# Fitting a minibinder to a MaoC-like domain

An exposed strand edge needs hydrogen-bond partners in precise register, while nonpolar side chains need cover from water. This site on a MaoC-like domain-containing protein from Pseudomonadota presented both, with charged groups nearby, so a 90-residue minibinder had to satisfy different chemistries at once. All structures and binding changes described here were computed, not observed.

Target sequence: MGLHFEDFDLDSSIKTRGRTVGEGDITLFAGLSGDFNPLHVDSEYCAGTPFGERIAHGPLTLAMAIGLMSQQNLIDATTMGLLDLHWTFAGPVKIGDTVHAVVTPVEKAPSRKPDRGIVTLRLDVHNQRGEHIQTGHLKLLMKRRTGEPS

Starting binder: HRRRRRRALLAHFGASPEQVARHVALVVLRFLGLPGVDAEVTLERLSDDEALLTLRFPEKVFDDLDDDDESVMSVLVRGNSVSVRFYSEN

At the start, the binder's helix 2 lay across the target's Phe29, Pro59 and Ala63, and its strand 4 paired with the target's Leu85 and Trp87. Every change below was made in the binder, and each candidate was compared with the working design, the best one up to that point.

## Helix 2 and the Pro59 patch

The first candidate changed leucine 10 to isoleucine, valine 27 to alanine and phenylalanine 62 to tryptophan. It was predicted to bind far worse and was dropped. Val27 had nestled against the target's Phe29, Pro59 and Ala63, which alanine no longer reached. Trp62 lost the contact with target Gly81, and the backbone bond from binder Phe13 to target His40 disappeared. Ile10 found target Leu39, but the lost packing probably outweighed that.

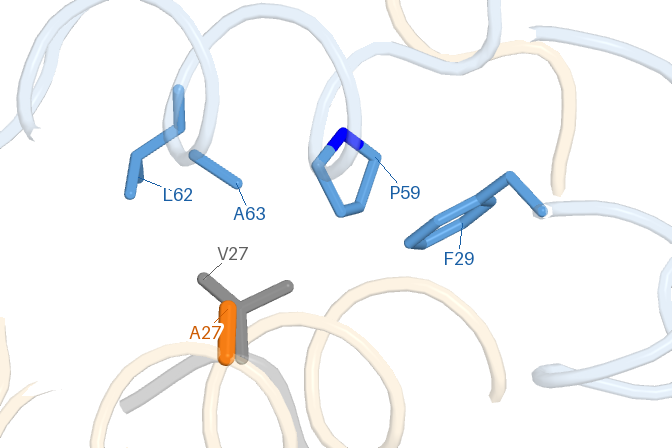
Valine 27 to alanine near target Phe29, Pro59 and Ala63, with the old side chain gray, the new one orange and target residues blue. Only one of the repeated predictions is pictured each time, with dashes for its possible hydrogen bonds; a bond that most other predictions lack is treated as absent in the text.

Changing histidine 23 to glutamate and phenylalanine 62 to valine likely made a tighter binder, and this became the working design. Glu23 kept histidine's contacts with the target's Phe29, Ser33, Asp35 and Pro59, despite bringing a negative charge near Asp35. Val62 gave up target Gly81 and only grazed Leu82 and Leu141. These contacts did not explain the gain.

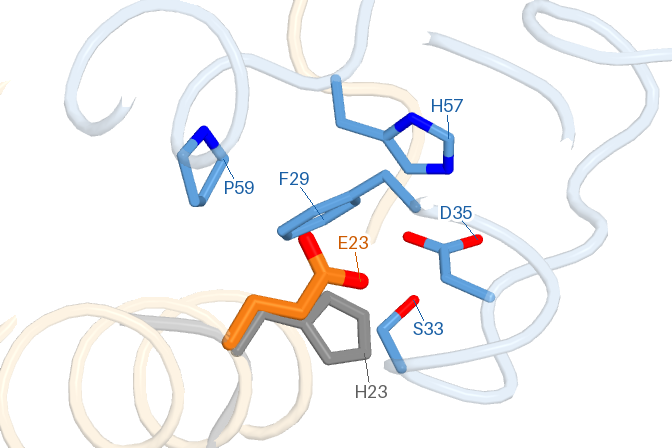
Histidine 23 to glutamate among target Phe29, Ser33, Asp35 and Pro59.

## Helix 1, the loop and the strand edge

Leucine 9 to tyrosine with serine 83 to aspartate did not move predicted binding, and neither was kept. In this pose, position 9 made no lasting contact with either side chain. Asp83 preserved serine's hydrogen bond to target His86 and also rested against it, to no evident benefit.

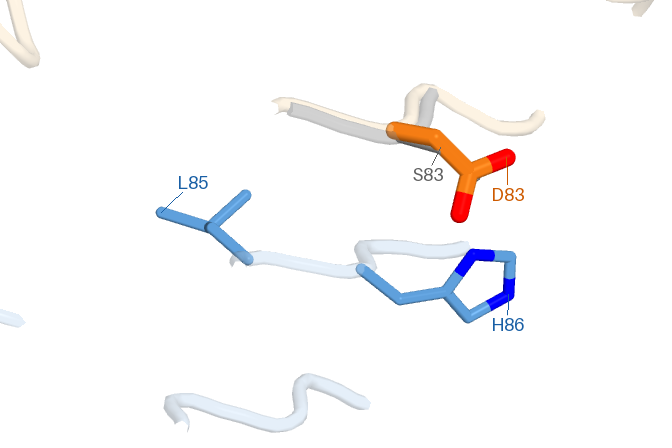
Serine 83 to aspartate beside target Leu85 and His86.

When leucine 9 to tyrosine, leucine 10 to valine and serine 83 to aspartate were introduced together, modelled binding held steady and the working design stayed. Both helix positions remained clear of the target. Asp83 again engaged target His86, while binder Ser81 lost its hydrogen bond to target Thr88.

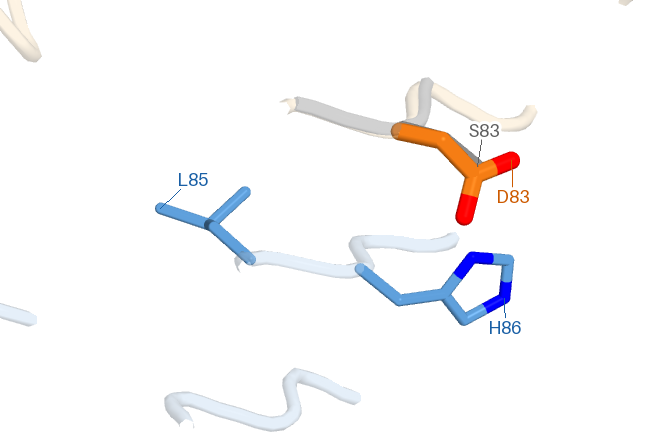
Serine 83 to aspartate, with target Leu85 and His86.

The variant with leucine 9 to tyrosine, serine 16 to asparagine and aspartate 66 to tyrosine was a better binder in the prediction, and all three changes were carried forward. Asp66 had leaned on target Arg112. Tyr66 instead lay against the target's Gly81, Leu82, Leu83 and Leu141 and hydrogen-bonded to the Leu82 backbone, a natural role for a ring tipped with a hydroxyl.

Tyr9 now settled among the target's Phe51, Ile55 and Phe89 through Pro92, while Asn16 only brushed Asn37. Helix 1 also gained contact with target Pro50 and a salt bridge to Glu131, but lost backbone bonds to His40 and Asn37. Burial of the tyrosines plausibly drove the gain, although Tyr9 had brought no benefit in its earlier combinations.

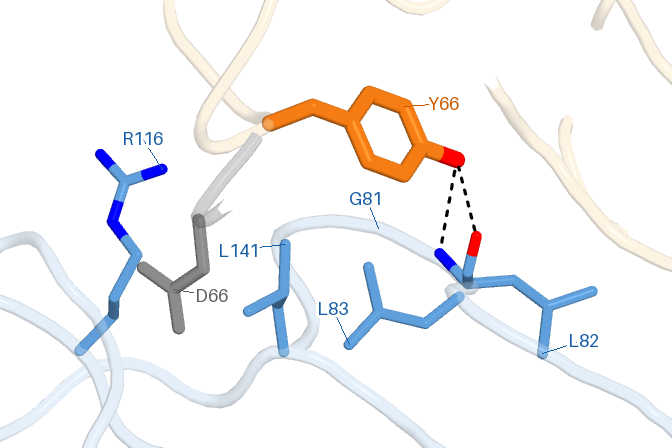
Aspartate 66 to tyrosine near target Gly81, Leu82, Leu83 and Leu141, with the old binder laid onto the new pose.

Leucine 10 to valine with serine 83 to aspartate left the binder neither tighter nor looser in the model and was set aside. Either residue at position 10 merely skimmed the target's Phe89 and Ala90. Asp83 turned a glancing contact with target His86 into a hydrogen bond, perhaps too exposed to gain much over bonding with water.

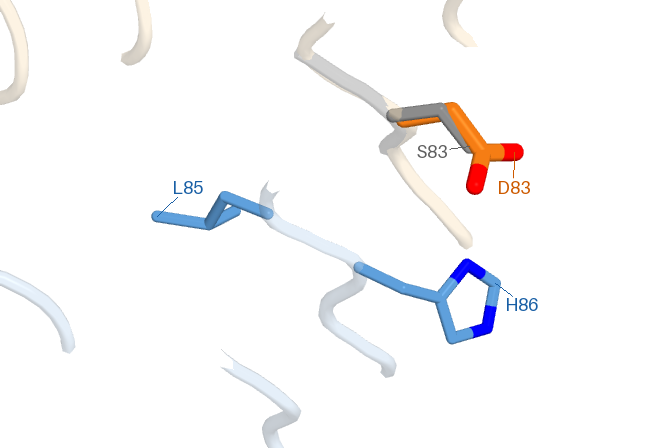
Serine 83 to aspartate next to target Leu85 and His86.

## Side chains along helix 2 and strand 4

Glutamate 23 to aspartate with phenylalanine 86 to glutamate impaired predicted binding and was rejected. The shorter Asp23 lost target Ser33 yet stayed near the like charge of Asp35. Glu86 kept the backbone pairing with target Leu83 but lost the ring's contact with Leu82. Either loss could have contributed, as could placing a charge beside leucines.

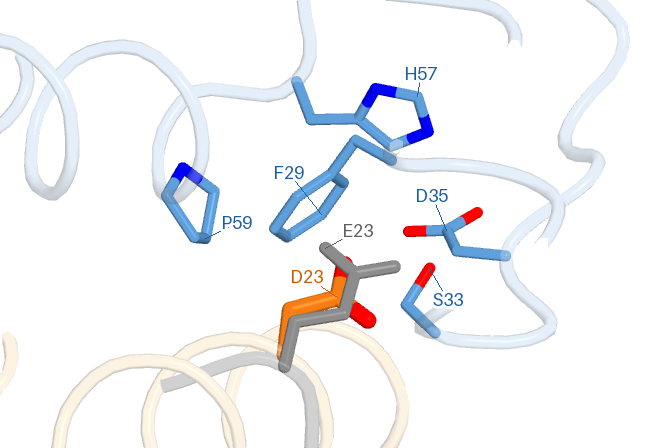
Glutamate 23 to aspartate near target Phe29, Ser33, Asp35 and Pro59.

With serine 83 to aspartate and phenylalanine 86 to tryptophan, computed binding held steady, so the working design stood. Asp83 bonded to target His86 again. Trp86 kept the backbone pairing with target Leu83 but not the packing against Leu82, suggesting that this packing was dispensable.

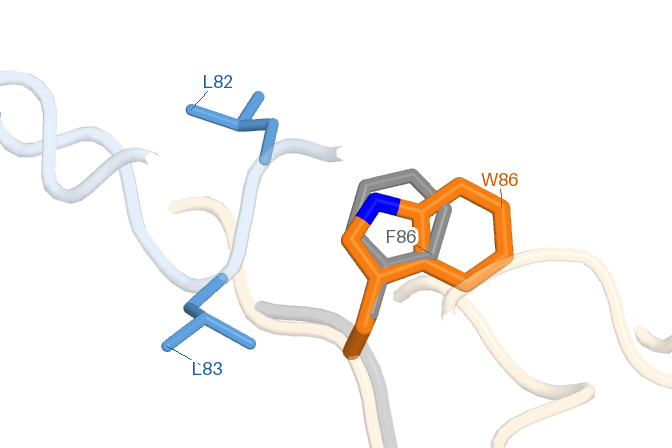
Phenylalanine 86 to tryptophan beside target Leu82 and Leu83.

The candidate with glycine 14 to alanine, serine 81 to threonine and asparagine 90 to serine was predicted to bind as well as the working design, without replacing it. Positions 14 and 90 stayed off the target. Thr81 lost serine's hydrogen bond to target Thr88, while binder Asp67 gained a salt bridge to target Arg116.

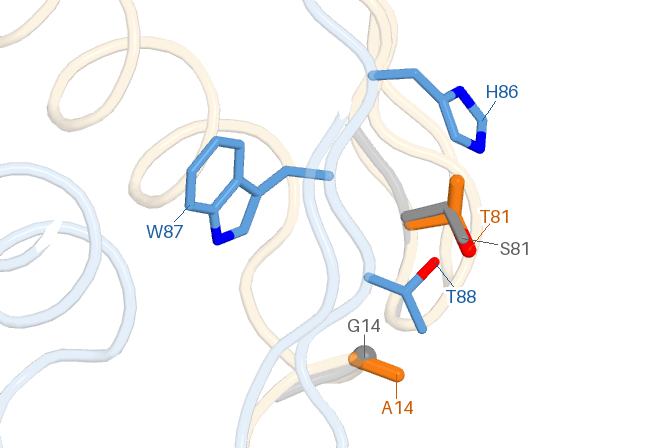
Serine 81 to threonine and glycine 14 to alanine, with target His86, Trp87 and Thr88.

Tyrosine 9 to leucine, glutamate 23 to aspartate and tyrosine 66 to aspartate likely made a looser binder and were discarded. Leu9 retained the target's Phe51, Ala90 and Gly91 but missed Ile55, Phe89 and Pro92. Asp66 traded the leucine-rich patch for a salt bridge to target Arg112, and Asp23 again lost Ser33. The result fitted a role for the tyrosines without separating it from position 23.

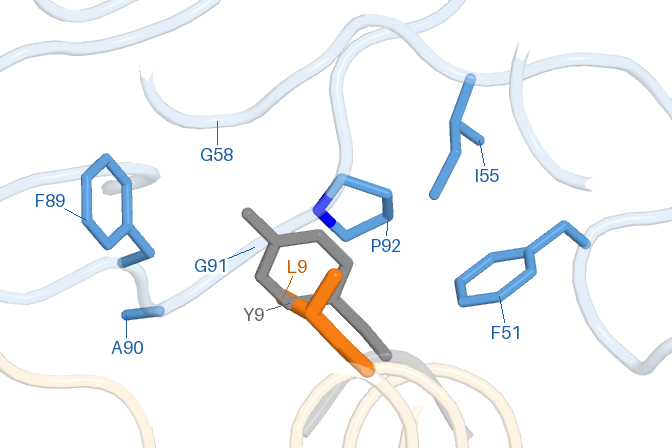
Tyrosine 9 to leucine among target Phe51, Ile55, Phe89 and Pro92.

## The strand around Thr88 and its neighbors

Serine 81 to threonine, phenylalanine 86 to tryptophan and tyrosine 87 to histidine did not shift predicted binding and were not adopted. Thr81 exchanged the bond to target Thr88 for contact with His86. Trp86 swapped packing against target Leu82 for a hydrogen bond to its backbone, and position 87 stayed out of the interface.

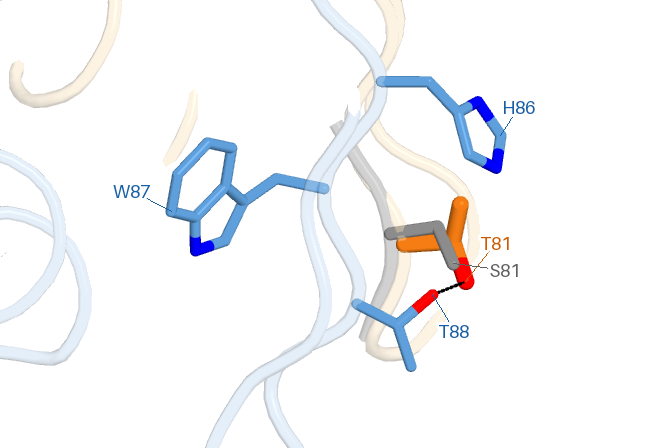
Serine 81 to threonine near target His86, Trp87 and Thr88.

When phenylalanine 13 to isoleucine and serine 81 to threonine were introduced, modelled binding stayed level, and the working design remained. Ile13 touched target Phe89 as the ring had, so an aromatic group seemed unnecessary there. Thr81 rested against target Thr88 without the hydrogen bond.

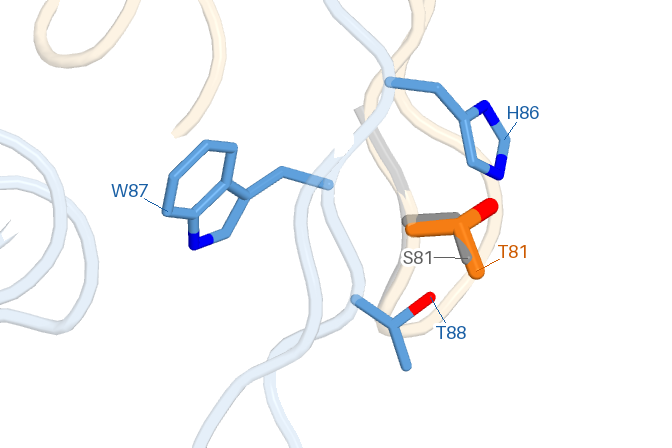
Serine 81 to threonine alongside target His86, Trp87 and Thr88.

The variant with serine 81 to threonine, arginine 85 to histidine and phenylalanine 86 to tryptophan matched the working design in predicted binding and was left behind. His85 replaced a salt bridge to target Asp84 with a hydrogen bond. Thr81 leaned on target Thr88, while Trp86 bonded to the Leu82 backbone and contacted Leu83. The backbone pairing survived, which may explain the tolerance.

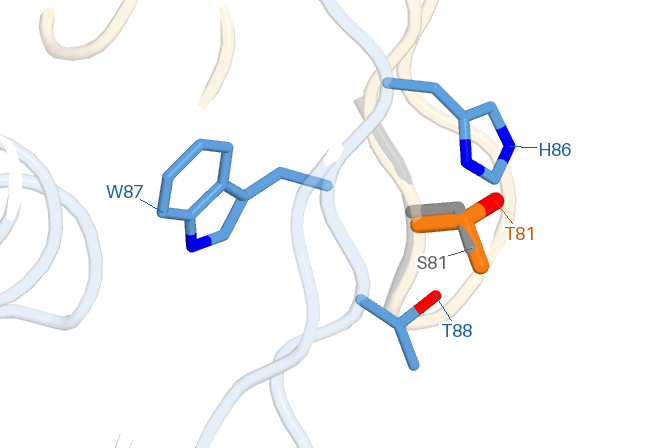
Serine 81 to threonine, with target His86, Trp87 and Thr88.

Serine 81 to threonine with serine 88 to proline likely made binding neither tighter nor looser, and was passed over. Thr81 again touched target Thr88 without bonding to it. Proline removes a backbone hydrogen-bond donor, but binder position 88 lay in a loop beyond the paired strand, without steady target contact.

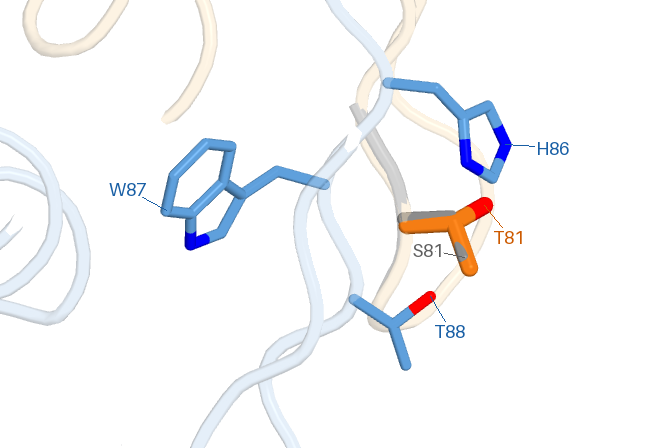
Serine 81 to threonine opposite target His86, Trp87 and Thr88.

## The helices, loops and paired backbone

Phenylalanine 13 to tyrosine, valine 28 to phenylalanine and aspartate 68 to glutamine weakened predicted binding and were rejected. Tyr13 added a hydrogen bond to the target's Gly58 backbone, and Phe28 pressed more fully against Leu82 and Leu85. However, neutral Gln68 lost the salt bridge to target Arg112, and binder Phe31 lost target Ile75. The missing charge or crowding by the new rings may have outweighed the added contacts.

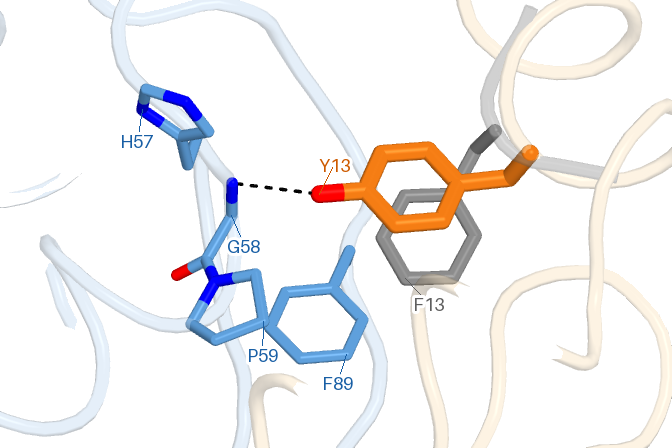
Phenylalanine 13 to tyrosine near target Gly58 and Phe89.

With serine 83 to aspartate and arginine 85 to histidine, computed binding held steady, and neither change was retained. Asp83 hydrogen-bonded to target His86, and His85 to target Asp84 in place of the salt bridge. These polar partnerships appeared largely interchangeable.

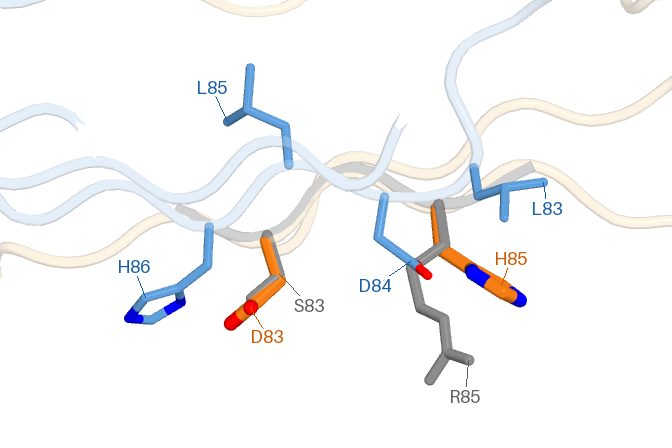
Serine 83 to aspartate and arginine 85 to histidine, with target Asp84 and His86.

The candidate with serine 81 to threonine and phenylalanine 86 to tryptophan was about as good a binder in the model, leaving the working design in place. Thr81 traded its bond to target Thr88 for packing, while Trp86 made the opposite trade at Leu82. Binder Phe31 also reached target Leu140, without apparent reward.

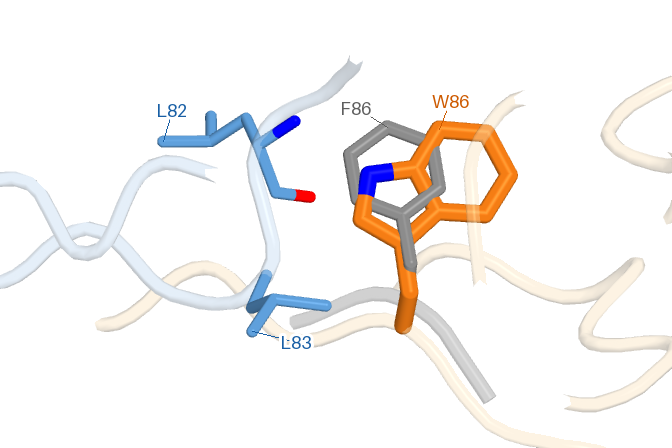
Phenylalanine 86 to tryptophan next to target Leu82 and Leu83.

Valine 27 to leucine with asparagine 80 to isoleucine was predicted to make a far looser binder and was dropped. Leu27 still touched the target's Phe29, Pro59 and Ala63, but the pose shifted. Asn80 had hydrogen-bonded to the target's Phe89 backbone through both its side chain and main chain, whereas Ile80 only grazed Leu82 and Leu83. Losing that anchor, or wedging in the larger leucine, could have displaced the binder.

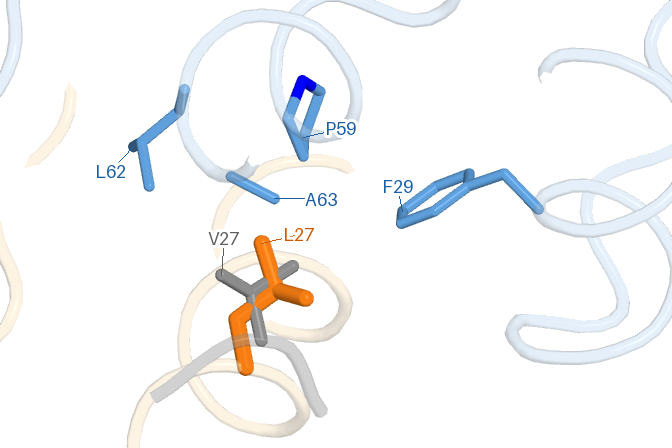
Valine 27 to leucine against target Phe29, Pro59 and Ala63.

Aspartate 63 to alanine with serine 81 to threonine left predicted binding about the same and was not kept. Ala63 reached target Met80, where aspartate had made no lasting contact, and Thr81 again rested on Thr88 without a hydrogen bond. Binder Asp67 switched from touching target Arg112 to a salt bridge with Lys113.

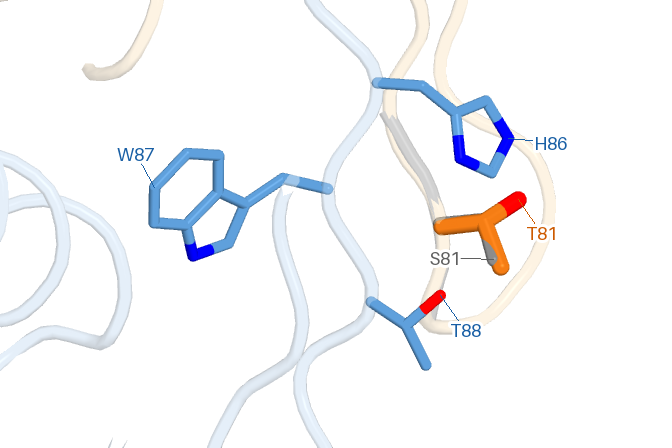
Serine 81 to threonine beside target His86, Trp87 and Thr88.

## What this target wants

The best design overall carried Tyr9, Asn16, Glu23, Val62 and Tyr66. It was predicted to bind far better than the start, with a confidently modelled interface.

Final binder: HRRRRRRAYLAHFGANPEQVAREVALVVLRFLGLPGVDAEVTLERLSDDEALLTLRFPEKVVDDLYDDDESVMSVLVRGNSVSVRFYSEN

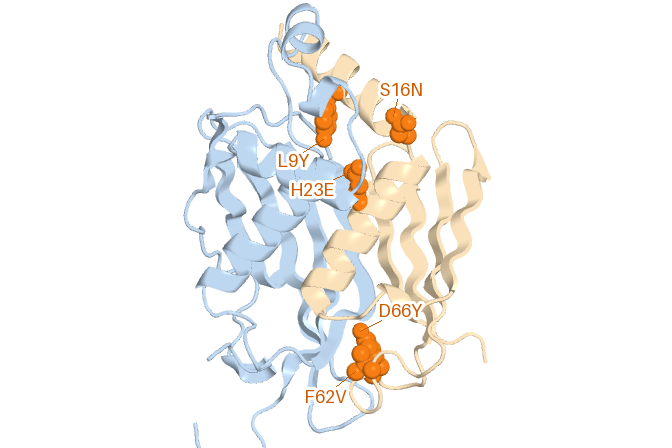
The final complex, with the target pale blue, the binder pale orange and side chains that differ from the start as orange spheres.

The predictions favored tyrosines at binder positions 9 and 66, one covering the target's Phe51, Ile55 and Pro92, the other its Leu82, Leu83 and Leu141. On helix 2 they favored a compact valine at 27 against target Pro59, and glutamate at 23, long enough to reach Ser33. They also supported keeping Asn80 at the target's Phe89 backbone, the strand pairing through binder positions 82, 84 and 86, and an acidic residue at 68 facing target Arg112. Small polar residues at binder 81 and 83, arginine or histidine at 85, and phenylalanine or tryptophan at 86 served about equally.

The predictions argued against shrinking or enlarging binder Val27, shortening Glu23, making position 80 nonpolar, putting an acid at 86, or adding bulk at 28 while neutralizing 68. Because every candidate combined changes, each of these preferences remains an inference.